A tryptophan on a helix marks this site on a Vibrio lysozyme, with an arginine one turn away and proline-bearing loops nearby. The binder is a nanobody, numbered sequentially along its chain rather than by an antibody scheme. All structures and binding effects here are computed, not measured in a laboratory.

Target sequence: MHKITIHSSATPPTMNITARDIRQWHKARGWSDIGYHWIITRDGKLEAGRPMTKAGAHVKGHNTNNIGICLVGGTSPSGKPENNFTNPQWQTLQSSITLLSTIYNITPTKVYGHKDLNPNTACPSFNVKAWLNTHF

Starting nanobody: EVQLVESGGGVVQPGGSLRLSCAASGFTIIAYAMSWVRQAPGKGPEWVSRIMPLGNYTYYADSVKGRFTISRDNSKNTLYLQMNSLRPEDTALYYCARWLMESMTLESSSQGTLVTVSS

Predicted structure:
């Protein structure tokens, strides 16, 4: 694993979903498993997704050696991009990036938001690089 | 090929009801968030309602809450909008769209169905 990419589930803040829910959505699309390696629920719990021994399915053309972390949330009820993540989610995100970066020797320059690798999306609804500059 | 075909529009008096349908092909509707959008004459698109994957969460614009109900029938691969207590301001072209959660984009290939509310 050489990089980390941060995503949102693109769901409203009132929608309290889990890794199990996202796995069902991705399987219903015909995927073999959930595309993200880790999911951070609205209450800040870190849940396991796809095994870390397997390439994710979260950024077309960039899935190899790329840890996918999904924050639940990221839109208004209408689907507009919105930074609406909770304080527990921010704490868990910072701890998770710190741990994974230490384990896999990933520098902060190799931590991305989805939109940093694909300009055609607003995911994860906040500027990951700016956030890193104030927290790492 | 992804296709969405709307039907059920028509002319109705204020206070009346209509049920719109959106038949989908080329994908499985349960796996996607689906939306209804409307465009009144001379105005830009207005989001009306959204149903999240697997059917457990629904959302409505304030202008239609309590009057409109979004639903789907996964066995028919079809999205619905039940519209009650219709008002002249509900007059618009209504179309459905597939929402792509990871890319946060709205995808539509449909012409819509016209709803006219007038006395």
């Amino acid at each position: 694993m050489h990089k980390i990419t941060i995503h949102s589930s693109a769901t409203p803040p009132t929608m309290n979903i889990t890794a199990r829910d996202i796995r069902q959505w991705h399987k219903a699309r015909g995927w073999s498993d959930i595309g993200y390696h880790w999911i951070i629920t609205r209450d800040g719990k870190l849940e396991a997704g796809r095994p870390m021994t397997k390439a994710g399915a979260h950024v077309k053309g960039h899935n190899t050696n790329n840890i996918g972390i999904c924050l639940v949330g990221g839109t208004s009820p209408s689907g507009k991009p919105e930074n609406n993540f909770t304080n527990p989610q921010w704490q868990t995100l910072q701890s998770s990036i710190t741990l994974l970066s230490t384990i896999y020797n990933i520098t902060p320059t190799k931590v991305y938001g989805h939109k940093d690798l694909n300009p055609n999306t607003a995911c994860p609804s906040f500027n990951v690089k700016a956030w890193l500059n104030t927290h790492f | 090929e992804v296709q969405l075909v709307e039907s059920g529009g028509g002319v109705v008096q204020p206070g009346g009801s209509l049920r719109l349908s959106c038949a989908a092909s080329g994908f499985t509707i349960i796996a996607y968030a689906m939306s209804w959008v409307r465009q009144a004459p001379g105005k830009g698109p207005e989001w009306v309602s959204r149903i999240m994957p697997l059917g457990n969460y629904t959302y409505y614009a304030d202008s239609v809450k309590g009057r409109f109900t979004i639903s789907r029938d996964n066995s028919k691969n079809t999205l619905y909008l039940q519209m009650n207590s219709l008002r002249p301001e509900d007059t618009a072209l209504y179309y459905c769209a597939r929402w792509l959660m990871e890319s946060m984009t709205l995808e539509s290939s449909s012409q819509g169905t016209l709803v006219t509310v007038s006395s």

Initially, binder Pro53, Leu54 and Met101 surround that tryptophan, target Trp25. Binder Met52, Tyr57 and Tyr59 cover the target loop from Pro12 to Met15, while binder Met104 lies among target Ala10, Pro81, Ala122 and Cys123. Each trial is compared with the baseline, the best design so far.

How does p.Tyr32Asp + p.Met52Phe change binding? It boosts predicted binding, and both mutations enter the baseline. Binder Phe52 keeps methionine's contacts with target Pro12 and Met15 and adds Thr11, while binder Asp32 only grazes target Arg29, where tyrosine rested. The ring may cover the loop better, but neither mutation is tested alone.

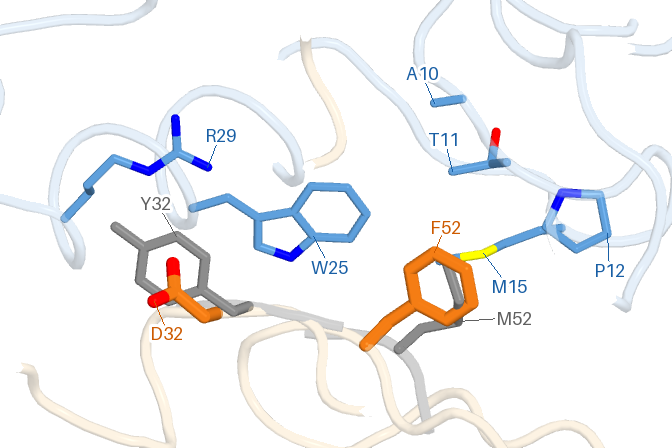
Mutations p.Met52Phe + p.Tyr32Asp, with old side chains gray, new ones orange, and target residues, including Pro12, Met15 and Arg29, blue. Only one of the repeated predictions is pictured each time, with dashes for its possible hydrogen bonds; the text goes by what most predictions agree on, which may be fewer bonds.

Suppose p.Phe52Val + p.Leu54Asn is introduced: what happens? Binding would probably weaken sharply, so the baseline stands. No reliable pose emerges. Shrinking the ring against target Pro12 and Met15 while making a neighbor of target Trp25 polar may remove too much nonpolar contact.

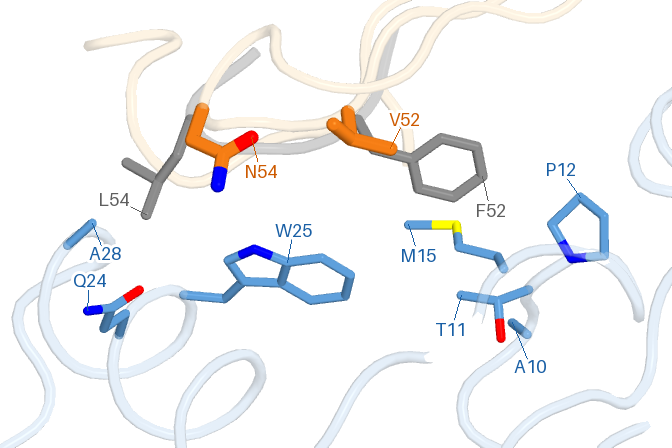
Mutations p.Phe52Val + p.Leu54Asn laid onto the earlier pose, with target Pro12, Met15 and Trp25.

Would p.Phe52Thr + p.Pro53Tyr + p.Trp99Leu bind better or worse than the baseline? Far worse, by prediction. The pose shifts: binder residue 52 leaves the target's Pro12 loop for Trp25, and binder residue 53 trades target Trp25 for Arg29. Binder Leu99 hardly reaches target Gly79, which tryptophan touched. Any of these could contribute.

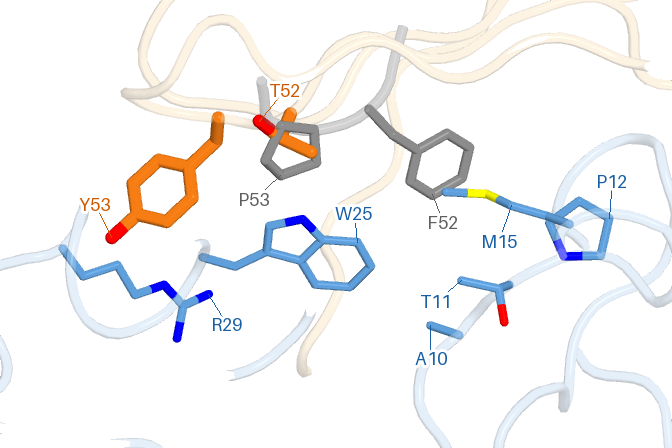
Mutations p.Phe52Thr + p.Pro53Tyr with target Pro12, Trp25 and Arg29.

Consider p.Ala31Tyr + p.Glu102Gly. Does it raise, lower or preserve binding? It lowers modelled binding greatly. Binder residue 31 still meets target Ala28, and binder Gly102 keeps the backbone hydrogen bond to target Thr121, but glutamate's salt bridge to target Arg29 disappears. Lost charge pairing, a floppier loop or tyrosine's bulk could be responsible.

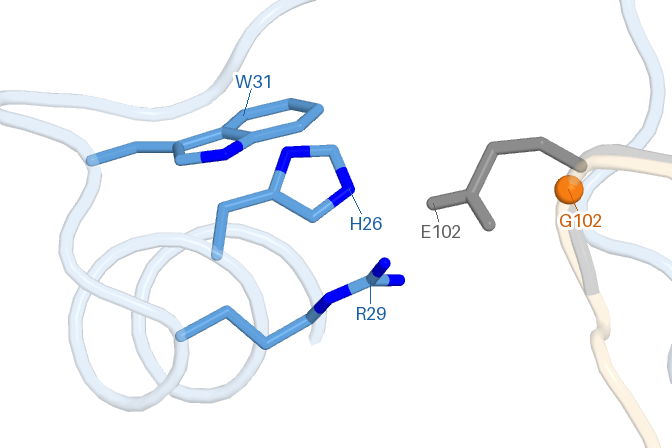
Mutation p.Glu102Gly with target His26, Arg29 and Trp31.

What does p.Leu54Gly + p.Ser103Arg + p.Met104Phe do to binding? It leaves predicted binding about as is, and the baseline stays. Binder Gly54 gives up most of leucine's contact with target Gln24 and Trp25. Binder Phe104 has the same neighbors as methionine, and binder Arg103 takes over from Glu102 in making a backbone hydrogen bond to target Thr121. Gains and losses may cancel.

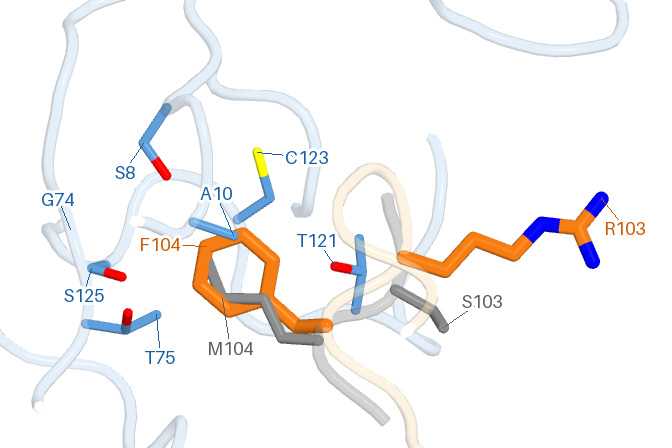
Mutations p.Met104Phe + p.Ser103Arg with target Ala10, Thr75, Thr121 and Cys123.

Suppose the binder carries p.Ala31Tyr + p.Pro53Ile. What follows? Binding would likely fall steeply. Binder residue 31 moves from target Ala28 to Arg29, and binder Ile53 loses proline's packing and backbone hydrogen bond with target Trp25. Proline may hold its loop in shape, although Tyr31 also appeared in an earlier large loss.

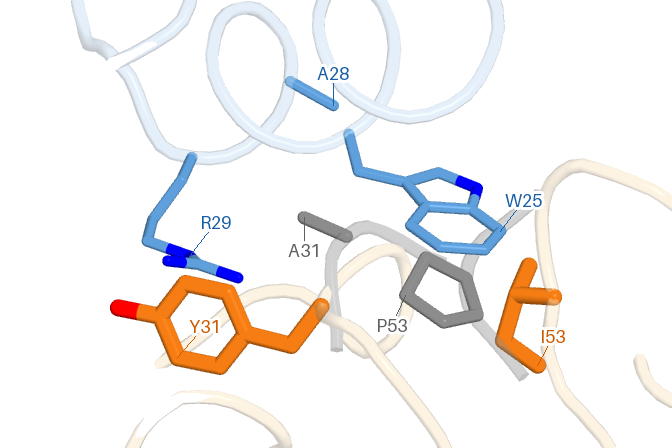
Mutations p.Ala31Tyr + p.Pro53Ile with target Trp25, Ala28 and Arg29.

Would p.Ala31Val + p.Tyr57Met + p.Met101His bind better or worse? Worse than the baseline, as computed. Binder Val31 adds contact with target Arg29, and binder Met57 retains target Met15 and Ile17. The more polar binder His101, however, loses methionine's close fit against target Ala10 and Trp25. Hydrogen bonds from binder Arg50 and Tyr59 also vanish, which may add to the cost.

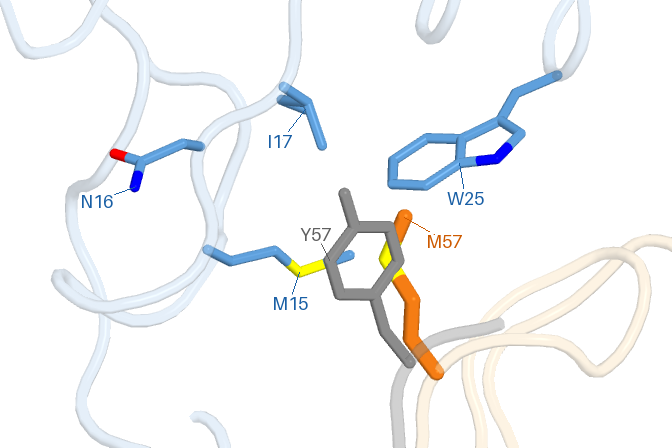
Mutation p.Tyr57Met with target Met15, Asn16 and Ile17.

Consider p.Tyr57Thr + p.Met101Asp + p.Met104Gly. Does binding rise, fall or hold? It is predicted to fall a long way. In a shifted pose, binder Thr57 loses target Ile17, binder Asp101 leaves target Ala10 and Trp25, and binder Gly104 vacates the patch around target Pro81 and Cys123. Neither a charge nor a missing side chain seems suited to these largely nonpolar surfaces.

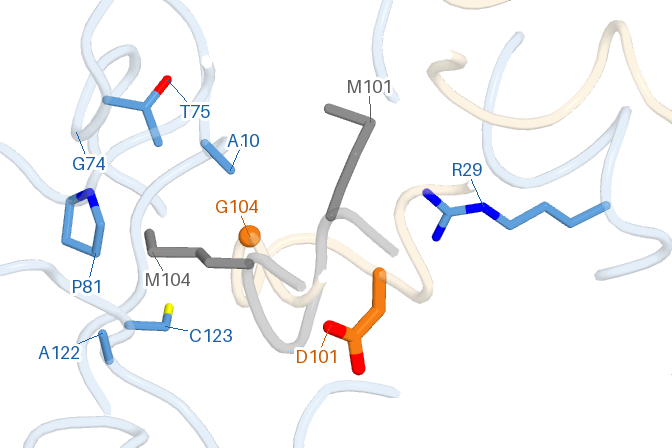
Mutations p.Met104Gly + p.Met101Asp with target Ala10, Arg29, Pro81 and Cys123.

How does p.Phe52Ser + p.Leu54Asp + p.Leu106Trp affect binding? It boosts computed binding, and all three join the baseline. Binder Trp106 hydrogen-bonds to the backbone of target Ser78, whereas leucine had no lasting contact. Elsewhere, binder Asp32 gains a salt bridge with target Arg29, and binder Arg50 exchanges the backbone of target Ser78 for that of Ala10.

These gains may outweigh the apparent drawbacks: binder Ser52 retains only target Met15, and binder Asp54 sits near the likewise negative target Asp21. The contacts do not show which mutation helps.

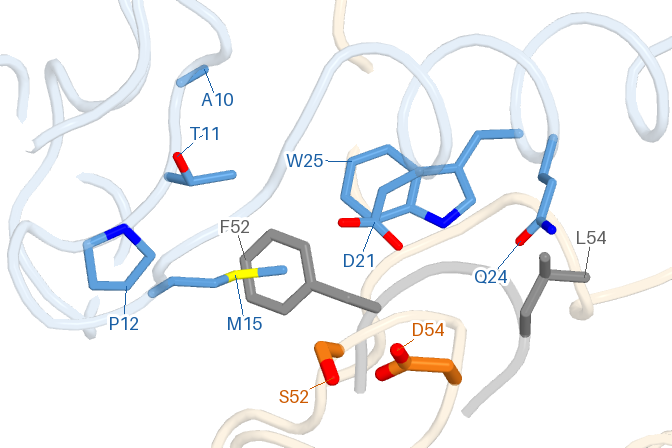
Mutations p.Phe52Ser + p.Leu54Asp with target Met15, Asp21 and Trp25.

Suppose p.Ser52Phe + p.Tyr57Thr is made. What becomes of binding? It would probably weaken greatly, and the binder cannot be placed with confidence. Binder Tyr57 had rested on target Thr14 and Met15 and bonded to the Asn16 backbone. Since an earlier baseline accommodated Phe52, losing tyrosine is a plausible cause, though the surroundings have changed.

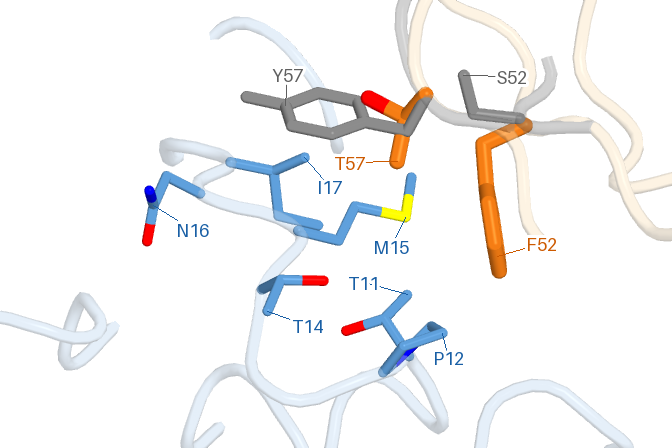
Mutations p.Tyr57Thr + p.Ser52Phe laid onto the earlier pose, with target Thr14, Met15 and Asn16.

Would p.Arg50Tyr + p.Ser52Trp bind better or worse than the baseline? Much worse, in a prediction with no dependable pose. Binder Arg50 had hydrogen-bonded to the backbones of target Ala10 and Pro77. Tyrosine probably cannot bridge those loops, and tryptophan may crowd target Met15.

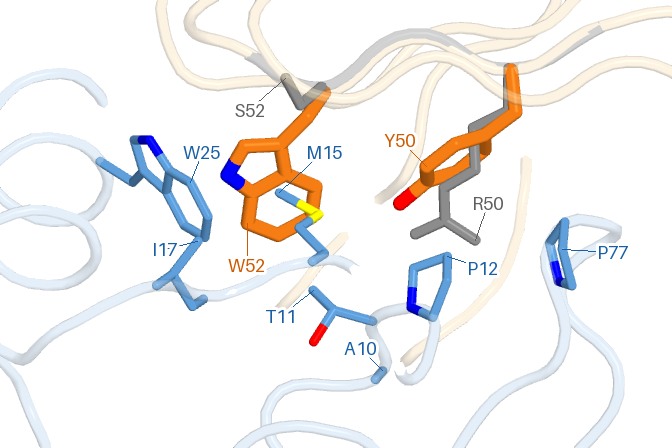
Mutations p.Arg50Tyr + p.Ser52Trp laid onto the earlier pose, with target Ala10, Met15 and Pro77.

Consider p.Tyr57Thr + p.Trp106Glu. Is binding raised, lowered or preserved? Predicted binding is lowered severely. The new binder residues lose the hydrogen bonds to the backbones of target Asn16 and Ser78; glutamate's charged side chain, unlike tryptophan's, has no hydrogen to donate. The pose shifts, and binder Asp32 loses its salt bridge to target Arg29.

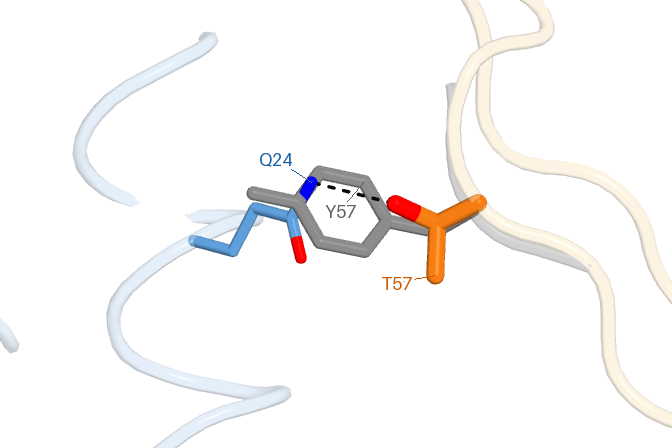
Mutation p.Tyr57Thr with target Gln24, the old binder laid onto the new pose.

How does p.Ser52Lys + p.Met101Ser + p.Met104Val alter binding? It erodes modelled binding heavily and leaves the pose uncertain. The binder's methionines had together covered target Ser9, Ala10, Pro81, Ala122 and Cys123. Shorter replacements probably fall short of that surface, while lysine would bring a charge beside target Met15.

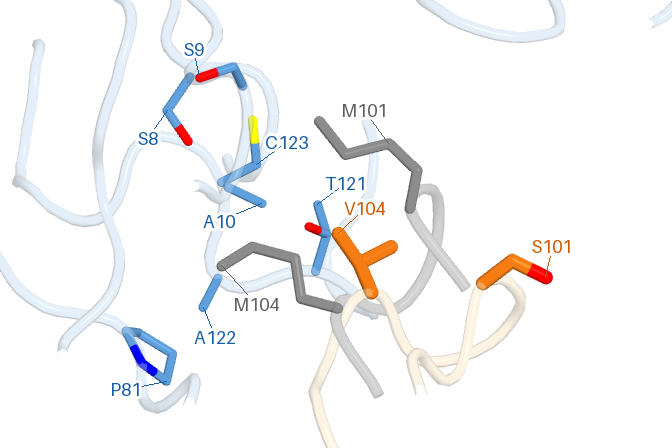
Mutations p.Met104Val + p.Met101Ser with target Ser9, Ala10, Pro81 and Cys123.

Suppose p.Ser52Met + p.Asp54Leu restores the starting residues there. What happens? Binding would likely drop sharply. The original contacts do not return: binder residue 52 moves from target Met15 to Trp25, and binder Leu54 merely brushes target Ala28. Removing the like-charge pairing with target Asp21 apparently fails to offset losses elsewhere, including binder Tyr57's bond to target Asn16.

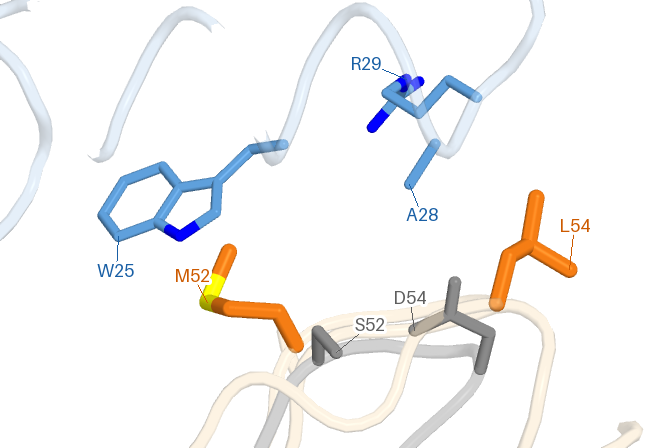
Mutations p.Ser52Met + p.Asp54Leu with target Trp25 and Ala28, the old binder laid onto the new pose.

Would p.Tyr57Arg + p.Met101Phe + p.Trp106Met bind better or worse? Far worse is the prediction. The binder docks differently, with its Arg57 leaving the target's Met15 loop to pair with Asp21, close to the positive target Arg20. Binder Phe101 moves to target His26, Arg29 and Trp31, and binder Met106 touches target Ser78 without the hydrogen bond. These new contacts seem a poor exchange for the old ones.

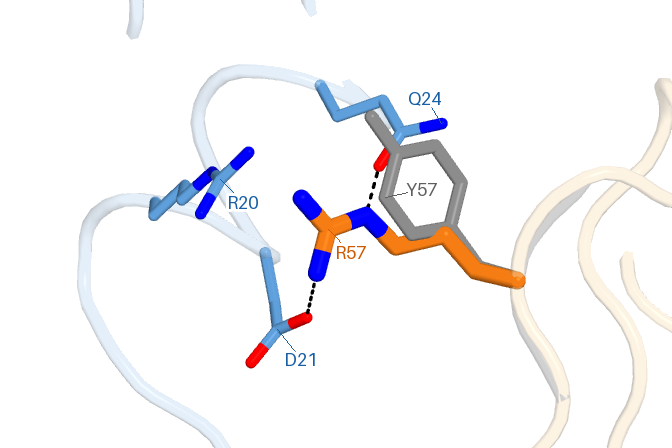
Mutation p.Tyr57Arg with target Arg20, Asp21 and Gln24, the old binder laid onto the new pose.

Consider p.Ser103Arg + p.Met104Phe. Does it raise, lower or preserve binding? It raises predicted binding and becomes the baseline. Binder Phe104 keeps methionine's contacts and adds target Thr75 and Thr121, while binder Arg103, like serine, only skims target Asn120 and Thr121. Fuller packing is a plausible explanation, though the mutations are not separated. Their earlier neutral result came with p.Leu54Gly and a different baseline.

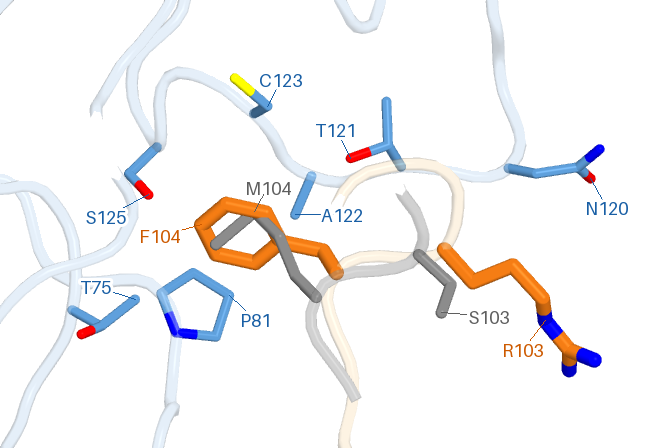
Mutations p.Met104Phe + p.Ser103Arg with target Thr75, Pro81, Thr121 and Cys123.

How does p.Tyr59Ser + p.Trp99Leu + p.Phe104Thr change binding? It erodes predicted binding drastically, leaving no trustworthy pose. Binder Tyr59 had spanned target Pro12 and Pro77 and bonded to Thr14, while binder Trp99 and Phe104 both lay against target Ala10 and Thr75. Removing these rings together probably strips away much of the packing.

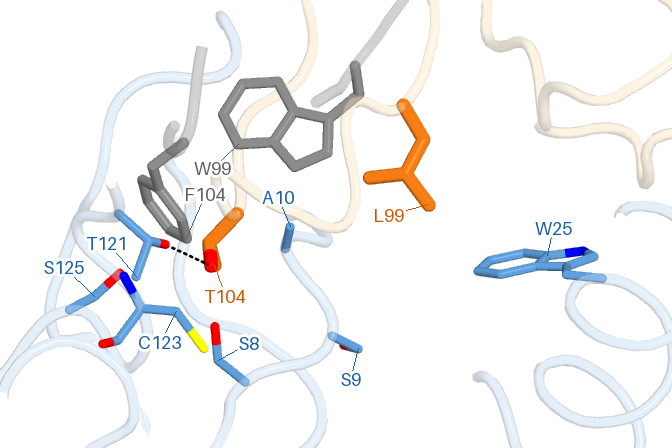
Mutations p.Phe104Thr + p.Trp99Leu with target Ala10, Thr121 and Cys123.

The best design overall is p.Tyr32Asp + p.Met52Ser + p.Leu54Asp + p.Ser103Arg + p.Met104Phe + p.Leu106Trp. It is predicted to bind far better than the start, with a confidently modelled interface.

Final sequence: EVQLVESGGGVVQPGGSLRLSCAASGFTIIADAMSWVRQAPGKGPEWVSRISPDGNYTYYADSVKGRFTISRDNSKNTLYLQMNSLRPEDTALYYCARWLMERFTWESSSQGTLVTVSS

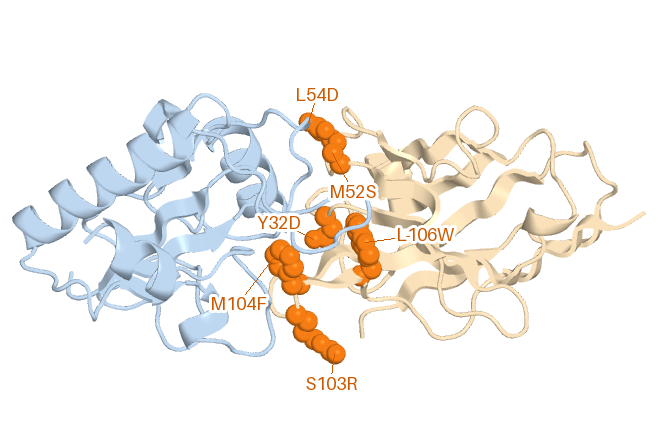
The final complex, with the target pale blue, the binder pale orange and side chains that differ from the start as orange spheres.

Against this target, the predictions favor large nonpolar or aromatic side chains over the loops. Binder Trp99, Met101 and Phe104 gather around target Ala10, while binder Trp47, Tyr57 and Tyr59 together cover target Pro12, Met15 and Pro77. The predictions also favor hydrogen-bond donors that reach the target backbone, as binder Arg50 and Trp106 do. At the helix, the preferred binder has a small Ala31 and rigid Pro53 against target Trp25, and an acidic Asp32 facing target Arg29. It also keeps Glu102, which now bonds to target Asn118.

Changes to avoid, going by the predictions, include shrinking binder residues 99 or 104, making 101 polar, enlarging 31, and replacing Pro53 or Tyr57. Binder positions 52 and 54 depend on context: serine and aspartate are favored alongside Trp106, although their own contacts do not explain why. Every mutation was tested in company, so these preferences are firmer for the combination than for any single residue.